# Mutating a nanobody against a probable molybdenum cofactor guanylyltransferase

The starting design is a 118-residue nanobody, set against a probable molybdenum cofactor guanylyltransferase from the Bacteroidota/Chlorobiota group. All structures and binding outcomes here are predicted, not measured.

Target sequence: MKKDITGIILCGGKSSRMQTNKALLKISGKPVIEIIAERLKSIFNVVLISTNDSKKYNFLNLPLVNDIINDKGPLGGIYSALKLSTTEKNFIISCDMPLINVELIKYLINLNSDKAILLPKSKGRIHQLCGVYSKSVISIIEDVFNLSQVNKSIKGSVYELIEIVPTNLIDVEHLPFYDENQFLNMNSPEDYELIKNIYENQ

Starting nanobody: EVQLQESGGGLVQAGGSLRLSCAASGSVSDIVSTGWYRQAPGKQREVVAVIYGKGKALYVDSVKGRFTISRDNAKNTVYLQMNSLKPEDTAVYYCNVKRLTVSLFPEWGKGTLVTVSS

Numbering runs sequentially along each chain, without an antibody scheme. The nanobody's CDR1, CDR3 and framework meet a helical stretch of the target from Ser139 to Val150, while CDR2 reaches Ile164 and the loop around Asn151. Each design mutates the parent, the best design so far. Mutated positions always belong to the nanobody, and their contact partners to the target.

## Design 1: Y59F/K98E

In CDR2, Tyr59 hydrogen-bonds through its backbone to Asn151. In CDR3, Lys98 packs against Ser139 and forms a salt bridge with Asp143. What do these mutations do?

The modelled interface deteriorates, and no reliable pose emerges. Placing a negative charge beside Asp143 is the likelier cause, though neither mutation is tested alone.

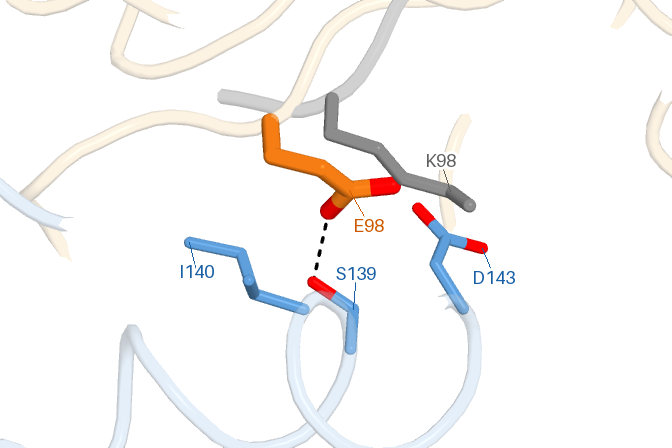
K98E beside Ser139, Ile140 and Asp143, with the old side chain gray, the new one orange and target residues blue. Here and below, any dashes link polar atoms that lie close in one sampled model; the text follows the consensus of the predictions, so the two can differ.

## Design 2: Y52F/K54P

Both CDR2 residues rest on Ile164, and Lys54 also hydrogen-bonds to the backbone of Ile162 and Val165. How does the pair fare?

The modelled interface deteriorates, leaving the nanobody's placement uncertain. Both mutations remove polar groups, but their effects cannot be separated.

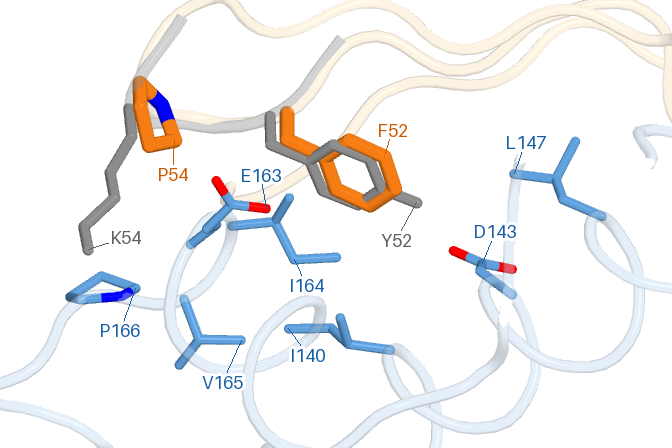
K54P and Y52F near Asp143, Ile164 and Val165.

## Design 3: K54H/L100S

Lys54 bonds to the target's backbone, and Leu100 in CDR3 lies against Ala116. What follows from histidine and serine here?

Without a dependable pose, the modelled interface deteriorates. Histidine may not reach lysine's partners, and serine offers less nonpolar surface; either could matter.

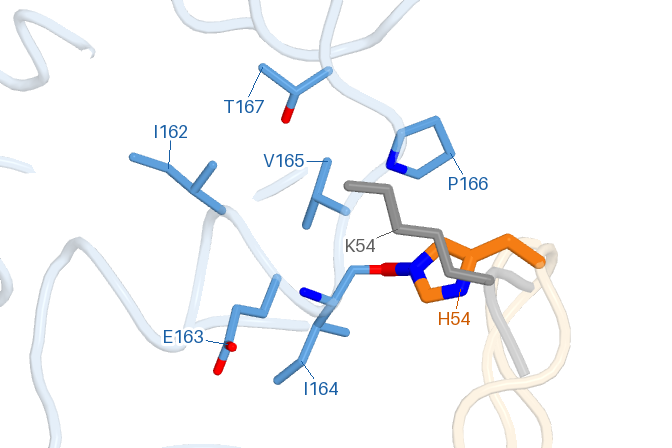
K54H beside Ile162, Ile164 and Val165.

## Design 4: Y52T

Tyr52 sits against Ile164. Can threonine take its place?

The modelled interface deteriorates, and no convincing pose remains. This lone mutation suggests that threonine is too short to replace the ring's packing.

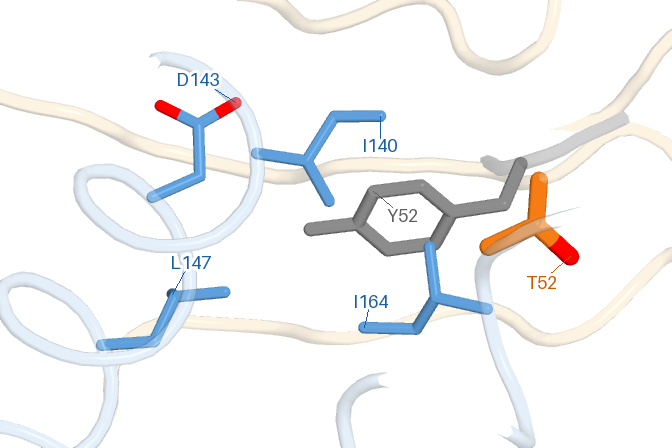
Y52T near Ile140, Asp143 and Ile164.

## Design 5: K54P/Y59L

Lys54 contacts Ile162, Ile164 and Val165, while Tyr59's backbone bonds to Asn151. What happens with proline and leucine?

The modelled interface improves, making this the parent. Pro54 packs against Ile164, and Leu59 keeps the backbone bond. The nanobody's Tyr52 gains contact with Ile140 and a hydrogen bond to Asp143, and its Lys98 bonds to Ser139's backbone. Proline may steady CDR2, but design 2 also carried it, so its context appears to matter.

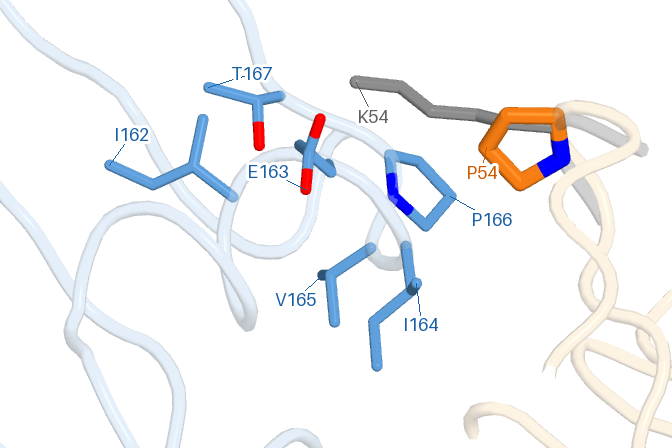
K54P beside Ile164, Val165 and Pro166.

## Design 6: Y52F/L100I

Tyr52 now packs against Ile140 and Ile164 and bonds to Asp143, while Leu100 only grazes Ala116 and Ser136. What do these conservative mutations bring?

The modelled interface deteriorates. Phe52 keeps the packing but lacks the hydroxyl for Asp143, a plausible cost. Ile100 gains packing against Lys115 and Ala116 and a backbone bond to Ser136, yet the pair is a net loss.

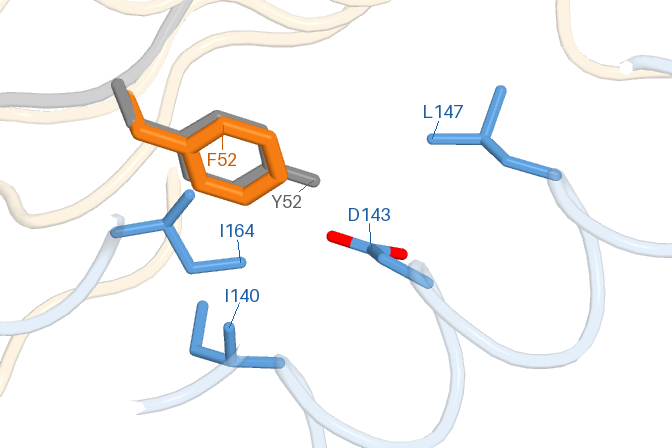
Y52F among Ile140, Asp143 and Ile164.

## Design 7: P54L/K98Y

Pro54 leans on Ile164, and Lys98 engages Ser139, Ile140 and Asp143. How are bulkier side chains received?

The modelled interface deteriorates sharply, with no trustworthy pose. Tyrosine cannot form the salt bridge and leucine lacks proline's rigidity, so both are suspects.

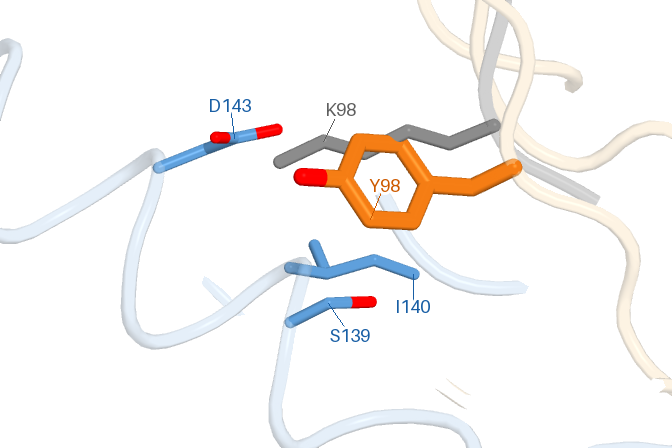
K98Y beside Ser139, Ile140 and Asp143.

## Design 8: V32L/L104G

Val32 in CDR1 touches Ile140, whereas Leu104 in CDR3 has no lasting contact. What comes of enlarging one and trimming the other?

The modelled interface improves, and both mutations pass into the parent. Leu32 spans Ser136, Ile140 and Pro166, and Gly104 brushes Ser139. The nanobody's Pro54 also reaches Val165, and its Ser103 bonds to Glu88. Leucine's longer reach probably suits this largely nonpolar patch, though glycine may contribute.

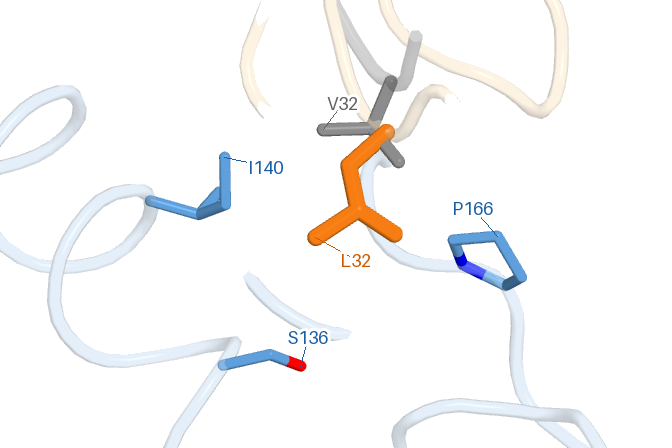
V32L among Ser136, Ile140 and Pro166.

## Design 9: Y52F/P106R

Tyr52 bonds to Asp143 and packs against both isoleucines; Pro106 in CDR3 makes no steady contact. What is their combined effect?

The modelled interface holds about level, so the parent stays. Phe52 loses the hydrogen bond, while Arg106 forms a salt bridge with Asp143, perhaps compensating. Elsewhere, the nanobody's Lys64 bonds to Ser153, but contacts with Ser136, Ala116 and Glu88 lapse.

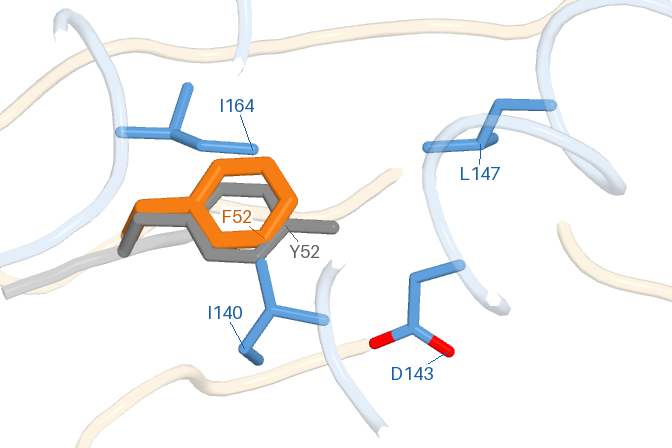
Y52F near Ile140, Asp143 and Ile164.

## Design 10: S103G

Ser103 in CDR3 hydrogen-bonds to Glu88. What happens when its side chain goes?

The modelled interface improves, giving a new parent. Gly103 merely skims Lys135 and Ser136, and the nanobody's Leu32 leaves Ser136, but its Lys98 gains a bond to Ser139's side chain. Glycine may let CDR3 settle in a way that outweighs the Glu88 bond.

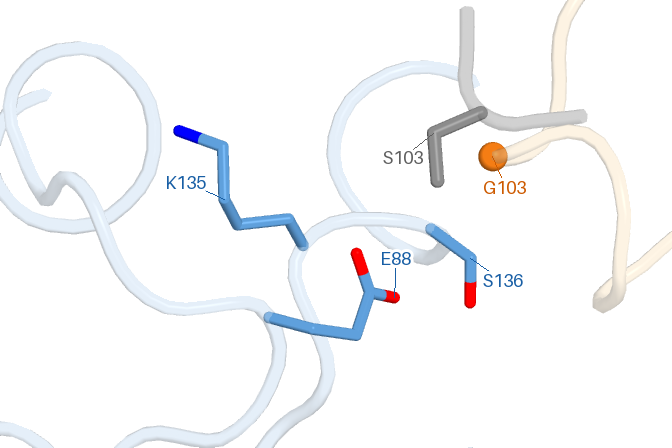
S103G with Glu88, Lys135 and Ser136.

## Design 11: K56I

Lys56 in CDR2 forms a salt bridge with Glu163 and touches Ile164. Does its charge matter?

The modelled interface is essentially unchanged, and the parent is kept. Ile56 packs against both residues, while the nanobody's Pro54 slips off Val165 and Pro166. Packing seems able to substitute for this salt bridge.

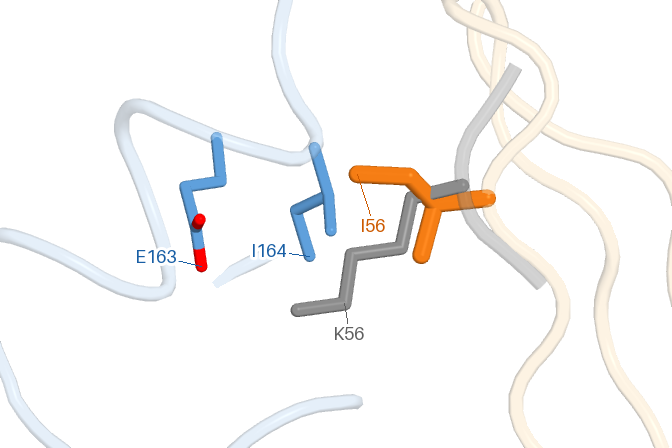
K56I beside Glu163 and Ile164.

## Design 12: L100A/F105A

Leu100 rests on Ala116, and Phe105 in CDR3 has no stable partner. What does shrinking both do?

Little changes in the modelled interface, and the parent stands. Ala100 just grazes Ser136, and Ala105 makes no steady contact. Neither large side chain appears essential.

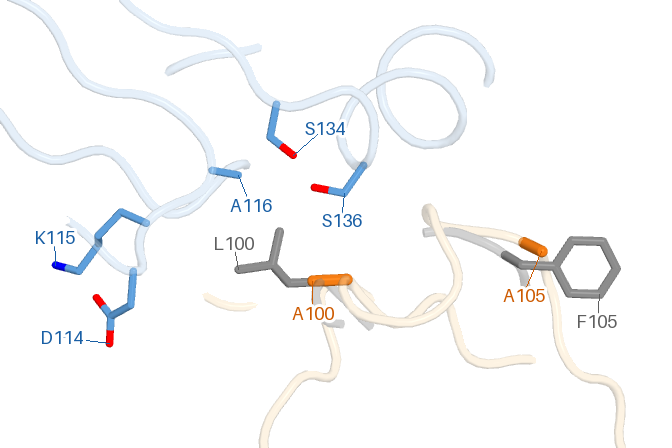
L100A and F105A, with Lys115, Ala116 and Ser136.

## Design 13: L100A

Leu100 still packs against Ala116 in the parent. What does this mutation do alone?

The modelled interface stays much the same, and leucine is retained. Ala100 skims Ser136, which the nanobody's Leu32 contacts again. The Ala116 contact therefore seems to contribute little.

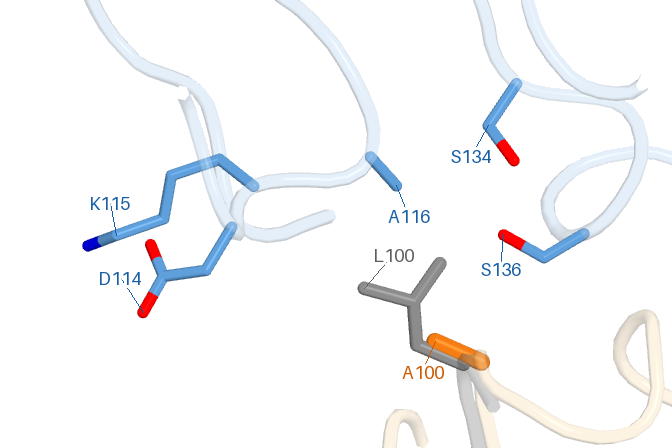
L100A near Lys115, Ala116 and Ser136.

## Design 14: G53A/V102G

Gly53 in CDR2 lightly touches Ile164, and Val102 in CDR3 has no persistent contact. How does this pair compare?

The modelled interface improves, and the design becomes the parent. Ala53 packs against Pro166, while Gly102 still has no partner. The added methyl plausibly extends the nonpolar contact, although a looser CDR3 could also help.

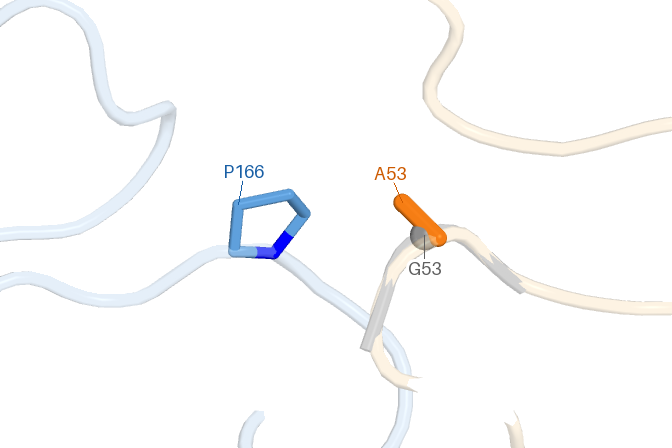
G53A beside Pro166.

## Design 15: S33F/L100N

Ser33 in CDR1 grazes Ile140 and Asp143, and Leu100 lies against Lys115 and Ala116. What follows from a ring and an amide?

The modelled interface deteriorates markedly. Phe33 packs against Ile140 and Asp143, and Asn100 bonds to Ser136 and Asp114's backbone. However, the nanobody's Tyr52 loses its Asp143 bond, and its Lys98 loses the bond to Ser139's side chain. The ring may crowd this polar cluster, though asparagine could share the blame.

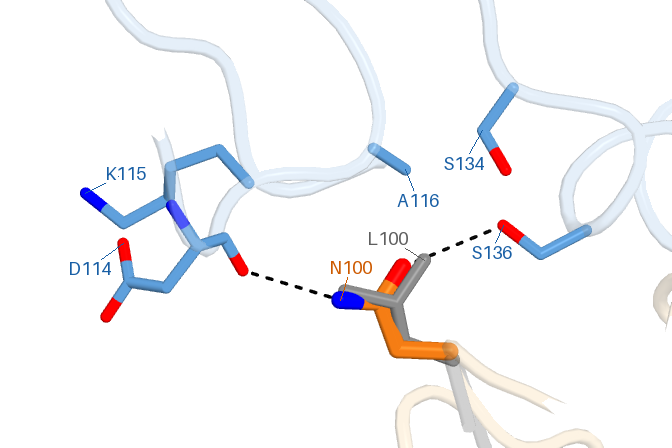
L100N near Asp114, Ala116 and Ser136.

## Design 16: K98L/R99Y

Lys98 bonds to Ser139, packs against Ile140 and pairs with Asp143; neighboring Arg99 has no steady contact. What happens when both become neutral?

A large deterioration follows in the modelled interface. Leu98 keeps the packing but none of the polar bonds, and Tyr99 barely reaches Ser136. Asp143 gains a bond from the nanobody's Tyr37 but loses Tyr52's. As in designs 1 and 7, removing lysine's amino group is a likely cause.

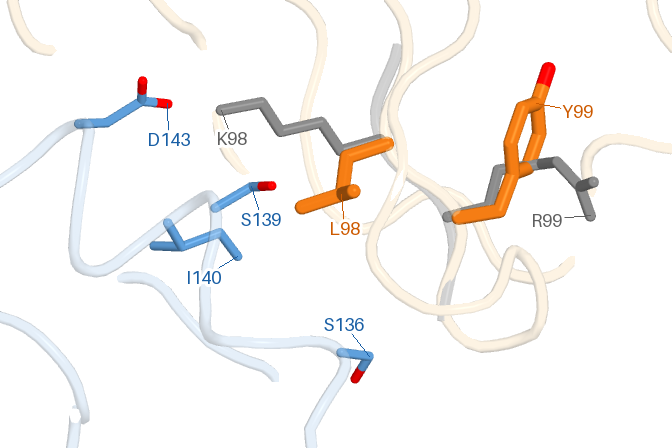
K98L and R99Y near Ser136, Ser139 and Asp143.

## Design 17: L32Y/P54G

Leu32 packs against Ile140 and Pro166, and Pro54 covers Ile164, Val165 and Pro166. How do tyrosine and glycine fare?

The modelled interface deteriorates steeply. Tyr32 keeps Ile140 and bonds to Ser139 but leaves Pro166, and Gly54 holds no contact. The nanobody's Tyr52 also loses Ile140 and Asp143. Uncovering the nonpolar patch and loosening CDR2 may both contribute.

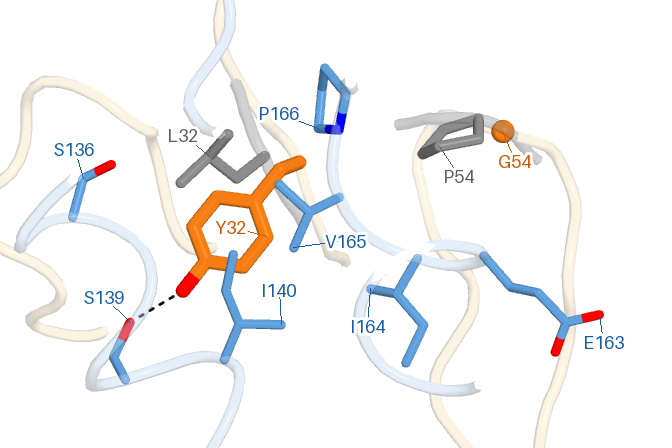
L32Y and P54G near Ser139, Ile140, Ile164 and Pro166.

## Design 18: Y52R/L100V

Tyr52 touches Ile140, Ile164 and Asp143, while Leu100 meets Lys115 and Ala116. What do arginine and valine change?

The modelled interface deteriorates severely, and no credible pose is found. Since position 100 tolerated alanine, arginine is the likelier cause: it could pair with Asp143 but suits the isoleucines poorly.

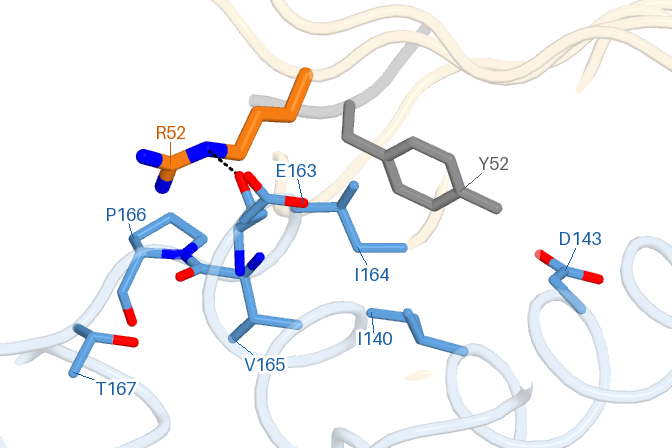
Y52R near Ile140, Asp143 and Ile164.

## What the predictions favor

The best overall is design 14, carrying V32L/G53A/K54P/Y59L/V102G/S103G/L104G. Its modelled interface is confidently placed and greatly improved over the start.

Final nanobody: EVQLQESGGGLVQAGGSLRLSCAASGSVSDILSTGWYRQAPGKQREVVAVIYAPGKALLVDSVKGRFTISRDNAKNTVYLQMNSLKPEDTAVYYCNVKRLTGGGFPEWGKGTLVTVSS

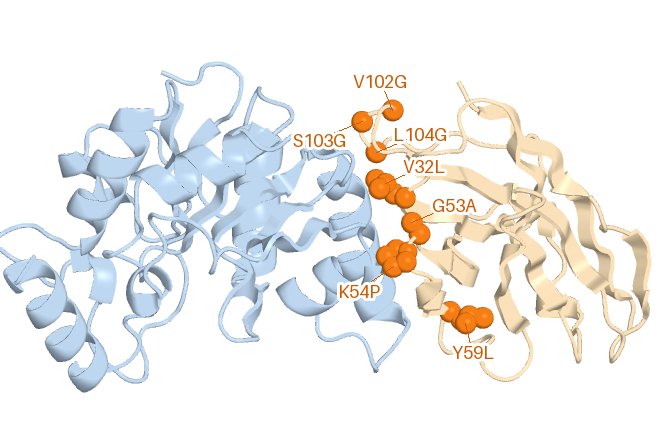
The final complex, with the target pale blue, the nanobody pale orange and side chains that differ from the start as orange spheres.

The predictions favor nonpolar cover for the target's Ile140, Ile164, Val165 and Pro166, supplied by the nanobody's Leu32, Ala53, Pro54 and an aromatic ring at 52. They also favor polar partners for the target's Asp143 and Ser139: lysine at 98 and, preferably, tyrosine's hydroxyl at 52.

In the nanobody's framework and late CDR2, Val47, Leu58 and Val60 pack against the target's Leu147, Val150 and Ile154, while Leu59 and Asp61 hydrogen-bond along its 150–152 stretch. Of these, only position 59 was varied. Glycines at nanobody positions 102–104 are favored, though only Gly103 was tested alone, and positions 56 and 100 allow some latitude.

The predictions argue against replacing Lys98, putting threonine or arginine at 52, adding bulk at 33, or combining Tyr32 with Gly54, although most of that evidence comes from paired mutations. New contacts offer little when they come at the expense of the bonds to Asp143 and Ser139.